Interviewer: The target is a DUF1540 domain-containing protein from Bacillota.

Target sequence: MPLLSCTARTCIYNKDEYCSKGDILVDGTDARVADETCCRSFQERGESASNKAAADSCGCRTIDVDCRACTCTFNKEEKCHADKITITGGSACDCEETKCGSFEKR

Starting minibinder: NPHSSPEERRRVAEFMAMIEKIILKRVRRFRREHPNASPAEKRRRKRYLIEIKRRRLQREGFSPATKILVFRWIIEQILKLLN

Folding the sequences together gives this model.
Amino acid sequence: MPLLSCTARTCIYNKDEYCSKGDILVDGTDARVADETCCRSFQERGESASNKAAADSCGCRTIDVDCRACTCTFNKEEKCHADKITITGGSACDCEETKCGSFEKR
Amino acid sequence: NPHSSPEERRRVAEFMAMIEKIILKRVRRFRREHPNASPAEKRRRKRYLIEIKRRRLQREGFSPATKILVFRWIIEQILKLLN
Repeated sequence: MPLLSCTARTCIYNKDEYCSKGDILVDGTDARVADETCCRSFQERGESASNKAAADSCGCRTIDVDCRACTCTFNKEEKCHADKITITGGSACDCEETKCGSFEKR
Repeated sequence: NPHSSPEERRRVAEFMAMIEKIILKRVRRFRREHPNASPAEKRRRKRYLIEIKRRRLQREGFSPATKILVFRWIIEQILKLLN
């Protein structure tokens, strides 16, 4: 389980650049560069009142990452095996404005 | 916008380049997941993307006049790419 740093502070799960969700899905089927990936678990703050409890959880240092970017060197069987990953996307309004900054093409 | 500073024009150009990449990423994913999308499904997707990018633009510190012009450009890109 990688260590996570996430700059998408507009996400309801973002707690001081940690993720309070504890697991994420990274999309990027056939990605060639990091810009073609995203965190599909992103939810903008204020989008749904039903997510308040999840937003109150503390951030996790390590994270369970399911990843569809099979072109990434860290991807094994649709799981991320990197020691540390970054998710970037300051001011994001949806998941496509985020990306995995640690993506490395095989 | 003739009233914008050179620095604002540079920031706008960078923002527009970023938005174009994000719209294209969104369109590629939509086409992959919904290859036989109906005209109604495409209309719903267009409305959704326009609203999301409107909110994203509102977070920028551009002048109101600049925001109007950039938003029109955003609509044109979404309509063109999700045709």

All structures and mutation effects here are computed predictions, not measurements.

The first design puts histidine in place of the binder's Arg29, which forms a salt bridge with the target's Glu96 but lies near its positive Arg40. Is predicted binding tighter, looser, or the same?

Designer: Looser, so the starting design remains the running best. No reliable bound arrangement emerges. Histidine is shorter and mostly neutral, so it probably gives up the salt bridge without compensation.

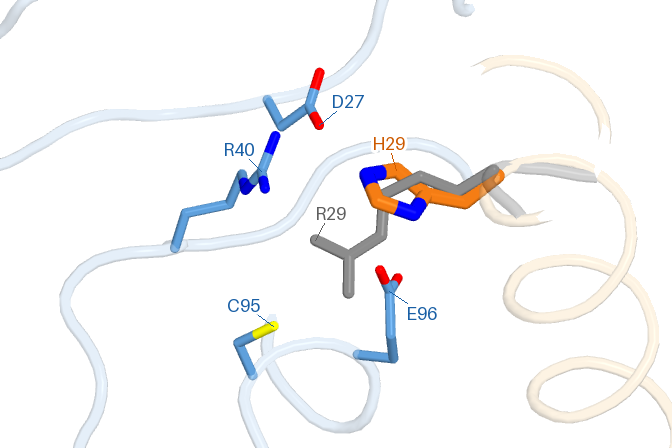
Histidine (orange) in place of Arg29 (gray), overlaid on the earlier pose, with target Asp27, Arg40 and Glu96 in blue. Only one of the repeated predictions is pictured each time, with dashes for its possible hydrogen bonds; the description keeps to bonds found in a majority of the models.

Interviewer: The binder's Arg26 pairs with target Asp94 and rests against Glu96. Is it true that glutamine in its place would leave binding unaffected?

Designer: No, predicted binding rises, making this the running best. Gln26 hydrogen-bonds to Asp94 and still rests against Glu96. A smaller polar group may fit better here, despite the acidic surroundings.

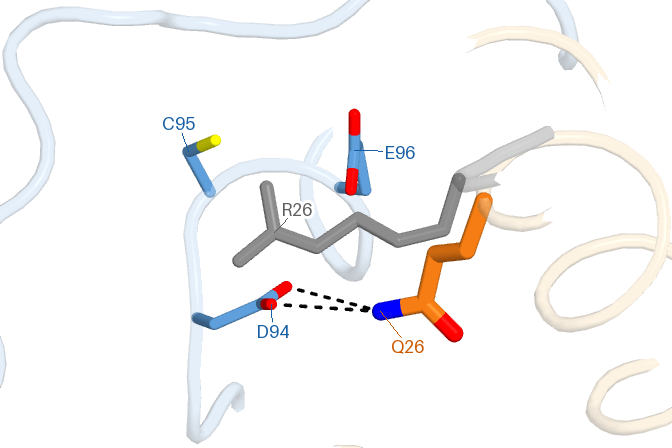
Glutamine in place of Arg26, with target Asp94 and Glu96.

Interviewer: In the binder's second helix, take alanine in place of Arg44, methionine in place of Arg45 and arginine in place of Ile52. Only Ile52 has a steady target contact, Cys93. Would these be worth keeping?

Designer: No, predicted binding declines. Arg52 gains salt bridges to target Glu44, Glu47 and Asp94, but the binder's Arg56 loses its hold on target Ser91. The long newcomer may disturb its neighbours, though its effect isn't isolated.

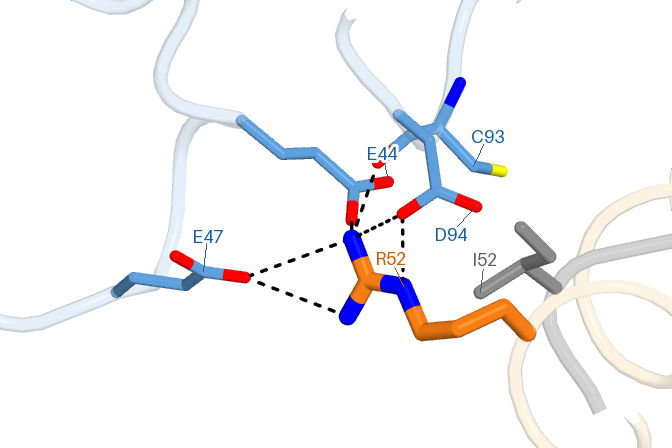
Arginine in place of Ile52, with target Glu44, Glu47, Cys93 and Asp94.

Interviewer: Next come glutamate in place of Lys25, arginine in place of Ile52 and histidine in place of Arg56. Lys25 hydrogen-bonds to the target backbone at Asp35, Thr37, Glu96 and Thr98, and Arg56 does so at Ser91. Is binding unchanged?

Designer: No, predicted binding falls sharply, and the binder's placement becomes uncertain. Backbone oxygens that welcome lysine's positive tip should repel glutamate, although all three mutations may contribute.

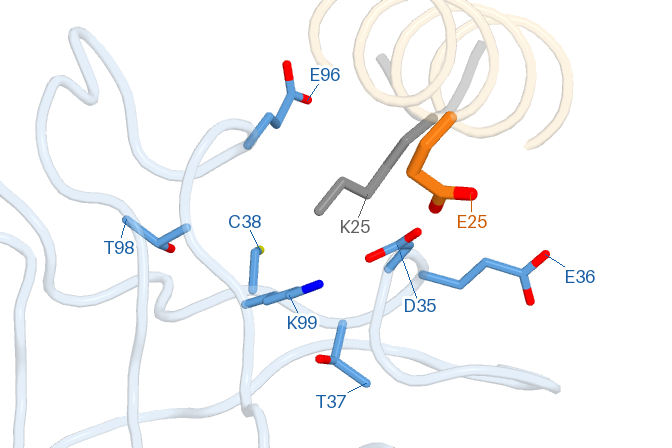
Glutamate in place of Lys25, with target Asp35, Thr37, Glu96 and Thr98.

Interviewer: Give a verdict on arginine in place of Lys21, with leucine in place of both Ile52 and Lys53. The lysines pair with target Asp35 and Glu97 respectively, while Ile52 touches Cys93.

Designer: Much looser in the prediction, with no dependable complex. Leucine cannot replace the salt bridge from Lys53, which is one plausible cause.

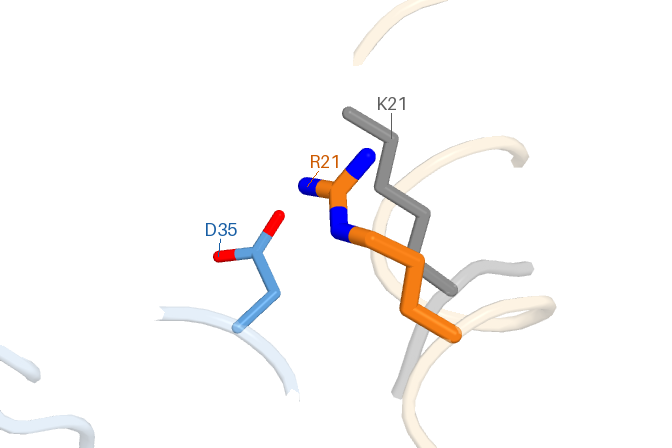
Arginine in place of Lys21, with target Asp35.

Interviewer: Is it true that arginine in place of Lys25 and proline in place of Arg56, both residues that bond to the target backbone, would leave binding unaffected?

Designer: No, modelled binding drops steeply, and the contacts can't be trusted. Arginine's broad tip may not fit lysine's niche, or proline may distort the second helix.

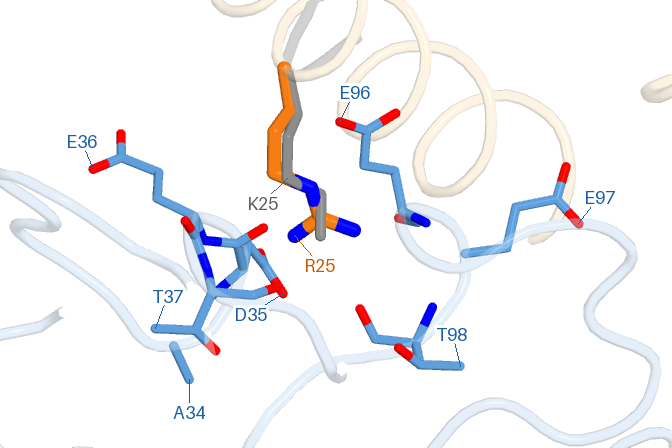
Arginine in place of Lys25, overlaid on the earlier pose, with target Asp35, Thr37, Glu96 and Thr98.

Interviewer: Would tyrosine in place of Lys53, the partner of target Glu97, be worth adopting alone?

Designer: No, predicted binding declines greatly, with no convincing placement. This single mutation suggests that the salt bridge matters, that a bulky ring fits poorly, or both.

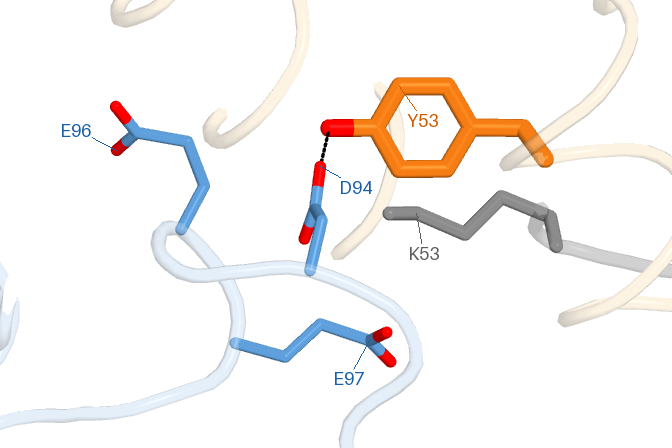
Tyrosine in place of Lys53, with target Asp94, Glu96 and Glu97.

Interviewer: Does leucine in place of Ile22, which leans on target Glu97, leave binding unchanged?

Designer: Yes, essentially unchanged in the prediction, so it isn't carried forward. Leucine touches Glu97 too, and its similar size and hydrophobicity probably serve equally well.

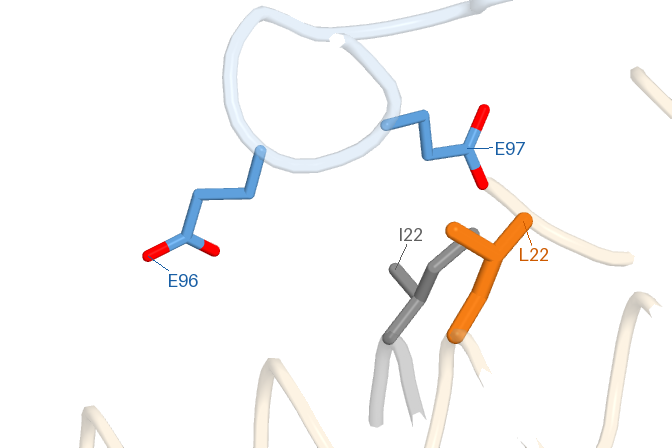
Leucine in place of Ile22, with target Glu96 and Glu97.

Interviewer: Consider leucine in place of Ile52, beside target Cys93, and asparagine in place of Arg59, which reaches target Glu44 and the backbone of Ser91 and Ala92. Tighter, looser, or the same?

Designer: Far looser, as computed, with no well-defined complex. Short, neutral asparagine probably cannot span those partners, though the leucine may also cost something.

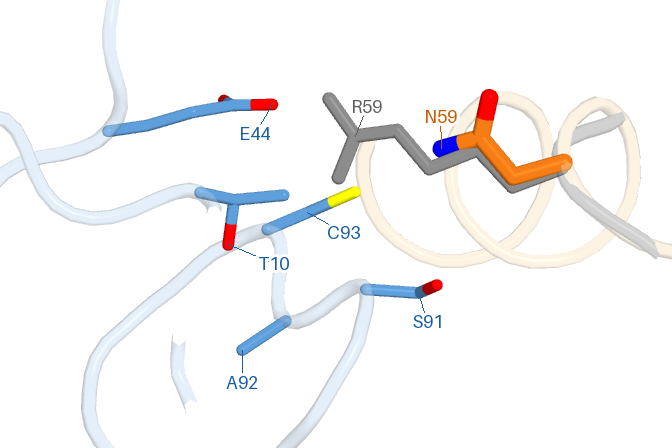
Asparagine in place of Arg59, overlaid on the earlier pose, with target Glu44, Ser91 and Ala92.

Interviewer: Is it true that histidine in place of Gln26, which contacts target Asp94 and Glu96, would leave binding unaffected?

Designer: Yes, predicted binding is essentially unaffected, and Gln26 stays. Histidine keeps the hydrogen bond to Asp94 and the packing against Glu96, apparently doing the same job.

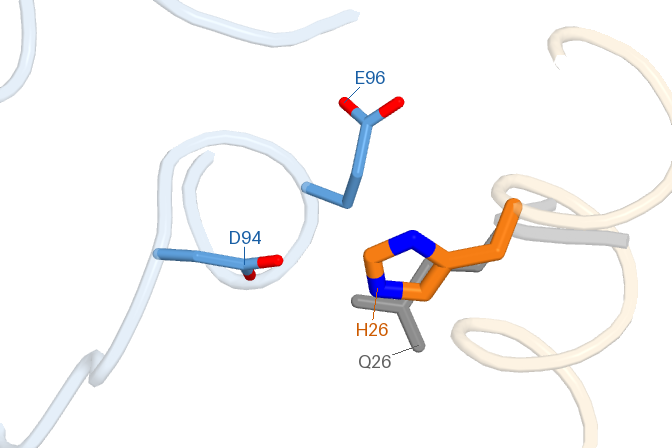
Histidine in place of Gln26, with target Asp94 and Glu96.

Interviewer: Now take phenylalanine in place of Arg29, lysine in place of Tyr48 and valine in place of Ile52. On the target, Arg29 touches Arg40 and Glu96, Tyr48 hydrogen-bonds to Asp94, and Ile52 meets Cys93. Worth keeping?

Designer: Yes, predicted binding improves, and all three enter the running best. Phe29 lies against target Asp27, Gly28, Thr37, Cys38 and Glu96. Val52 touches Cys93 and Asp94, Lys48 has no steady partner, and the binder's Arg32 gains a salt bridge to target Asp30. Broader packing and less repulsion from Arg40 may help, but no single mutation can take the credit.

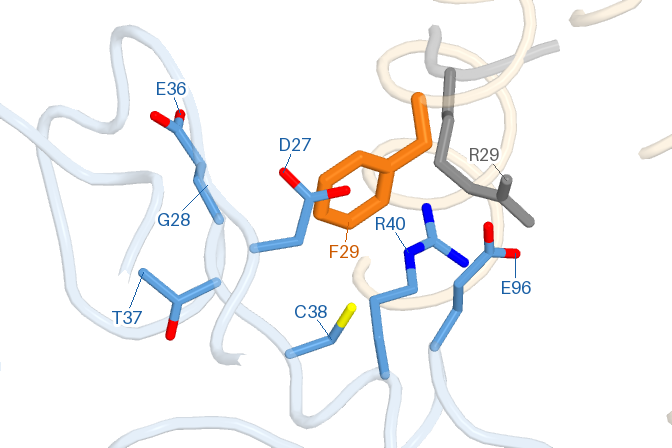
Phenylalanine in place of Arg29, with target Asp27, Gly28, Thr37, Cys38, Arg40 and Glu96.

Interviewer: Does alanine in place of Ser4, a loop residue with no lasting target contact, leave binding unchanged?

Designer: Yes, predicted binding is about the same, so Ser4 stays. Alanine doesn't engage the target either, which probably explains it.

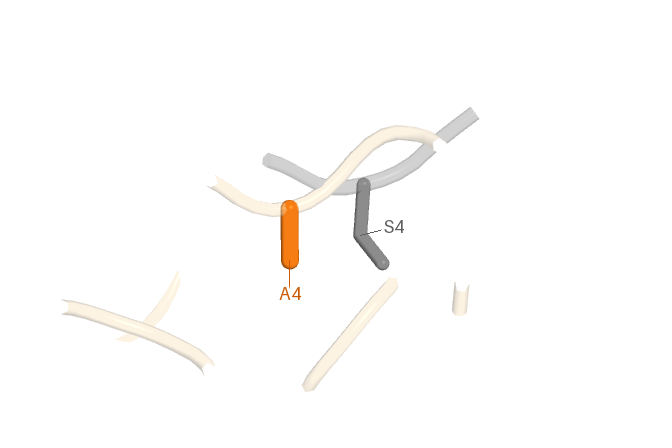
Alanine in place of Ser4, with no target residue close enough to draw.

Interviewer: Give a verdict on methionine in place of Arg28 and alanine in place of Arg32. They form salt bridges with target Glu36 and Asp30 respectively, and Arg28 also bonds to the backbone of Thr29 and Asp30.

Designer: Looser, by prediction. Met28 still touches Glu36, but Ala32 has no stable contact. Removing positive charges beside this acidic loop is the likely cost.

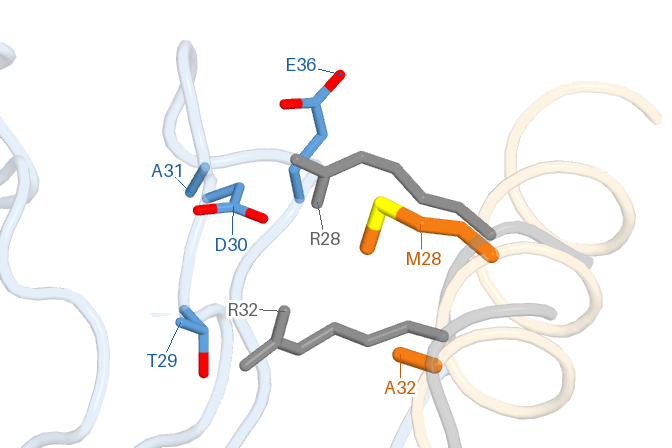
Methionine in place of Arg28 and alanine in place of Arg32, with target Thr29, Asp30 and Glu36.

Interviewer: Gln26 now hydrogen-bonds to target Asp94 and Glu96, while Phe29 covers the target patch around Cys38. Is it true that histidine in place of Gln26 and arginine in place of Phe29 would leave binding unaffected?

Designer: Yes, modelled binding barely moves, and the running best stands. His26 rests on Glu96, and Arg29 regains its salt bridge there, again near target Arg40. That bridge may offset the lost packing, so phenylalanine appears not to be essential.

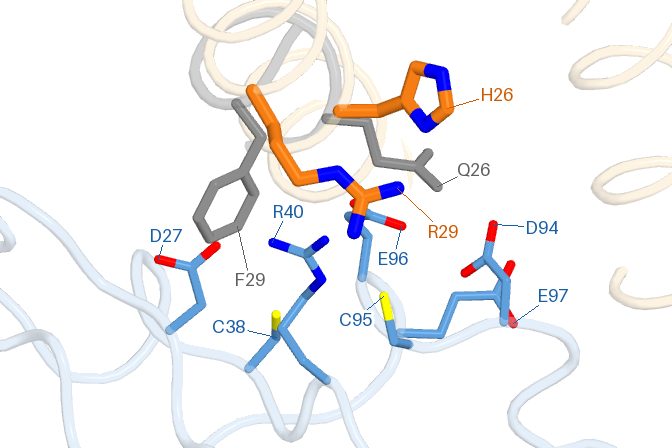
Arginine in place of Phe29 and histidine in place of Gln26, with target Cys38, Arg40, Asp94 and Glu96.

Interviewer: Suppose we have lysine in place of Gln26, tyrosine in place of Arg28 and histidine in place of Phe29. Their target partners include Asp94, Glu36 and Cys38 respectively. Would that be worth keeping?

Designer: No, predicted binding declines severely. Lys26 pairs with target Glu96 and Tyr28 hydrogen-bonds to Thr29 and Asp30, but the Asp94 bond and Glu36 bridge are gone, and His29 only grazes the surface. These losses probably add up.

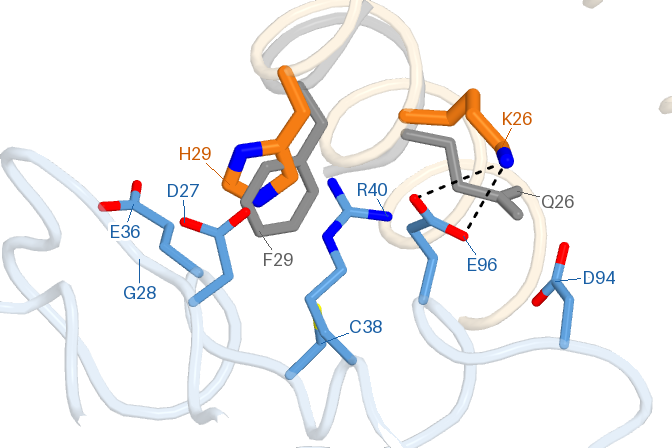
Histidine in place of Phe29 and lysine in place of Gln26, with target Asp27, Glu36, Arg40, Asp94 and Glu96.

Interviewer: Next are isoleucine in place of Lys25, valine in place of Phe29 and phenylalanine in place of Arg55. These hold the target's backbone, its Cys38 patch and its Glu44 respectively. Is binding unchanged?

Designer: No, computed binding goes far down, leaving no credible arrangement. Hydrocarbon side chains cannot supply Lys25's hydrogen bonds or Arg55's salt bridge, and valine probably covers less surface.

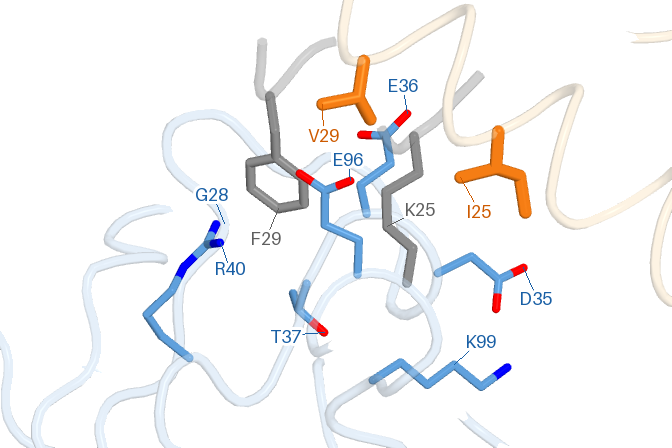
Isoleucine in place of Lys25 and valine in place of Phe29, with target Asp35, Thr37, Arg40 and Glu96.

Interviewer: What is the verdict on leucine in place of Ile22, against target Glu97, with alanine in place of Leu69, a third-helix residue without steady target contact?

Designer: Tighter in the prediction, so both join the running best. Leu22 still touches Glu97, and Ala69 has no regular partner. The binder's Lys48 gains a salt bridge to target Asp94, and its Arg55 bonds to the backbone of target Cys93. Since Leu22 alone changes little in an earlier design, Ala69 may let the helices settle differently, but the contacts don't establish how.

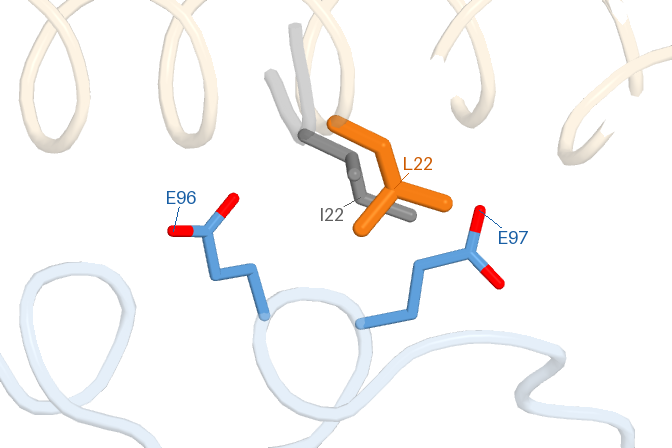
Leucine in place of Ile22, with target Glu96 and Glu97.

Interviewer: Take arginine in place of each of Ala13, Phe29 and Glu33. Ala13 has no steady partner, Phe29 covers its patch, and Glu33 pairs with target Arg40 near the acidic Asp27 and Glu96. Is it true that binding would be unaffected?

Designer: No, predicted binding drops heavily. Arg13 stays unengaged. Arg29 pairs with Asp27 and Glu96 but sits near Arg40, while Arg33 loses the bridge and approaches target Arg68. Charge repulsion is a plausible cause.

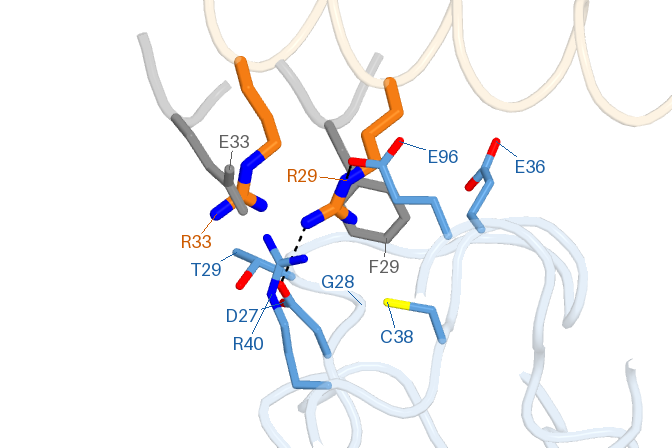
Arginine in place of Phe29 and Glu33, with target Asp27, Cys38, Arg40 and Glu96.

Interviewer: Would arginine in place of Glu33 and proline in place of Arg56 be worth adopting? Glu33 pairs with target Arg40, and Arg56 contacts target Ser91, Cys93 and Glu97.

Designer: No, binding is predicted to be much weaker. Arg33 pairs with target Asp27 but lies near Arg40 and Arg68, and Pro56 touches only Cys93. Repulsion, lost bonds and helix strain could each contribute.

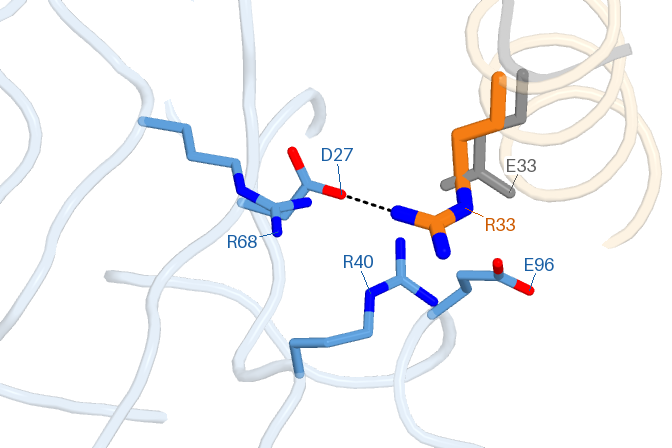
Arginine in place of Glu33, with target Asp27, Arg40, Arg68 and Glu96.

Interviewer: Which design is best overall?

Designer: The one carrying Leu22, Gln26, Phe29, Lys48, Val52 and Ala69. It is predicted to bind far better than the start, with a confidently modelled interface.

Final sequence: NPHSSPEERRRVAEFMAMIEKLILKQVRFFRREHPNASPAEKRRRKRKLIEVKRRRLQREGFSPATKIAVFRWIIEQILKLLN

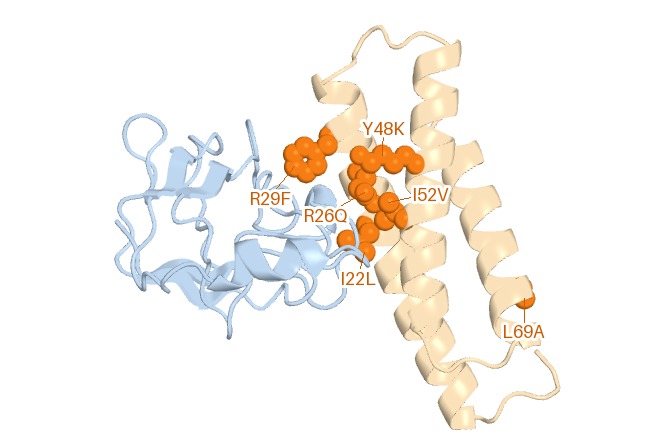
The final complex, with the target pale blue, the binder pale orange and side chains that differ from the start as orange spheres.

Interviewer: What does this target want from a binder?

Designer: The predictions favor well-placed positive side chains against its acidic residues and exposed backbone. On the binder's first helix, that means Lys25 for backbone hydrogen bonds, and Arg28 and Arg32 for target Glu36 and Asp30. On the second, it means Lys53 for target Glu97, and Arg55, Arg56 and Arg59 around target Glu44 and Ser91 to Cys93. Of these, only Lys53 is examined alone.

Elsewhere on the binder, they favor glutamine or histidine at 26, and glutamate at 33 facing target Arg40. Position 29 accepts phenylalanine or arginine, while modest hydrophobic side chains suit 22 and 52.

They argue against histidine at 29, tyrosine at 53, proline in the second helix, and adding positive charge indiscriminately, since a design can gain salt bridges and still lose predicted affinity.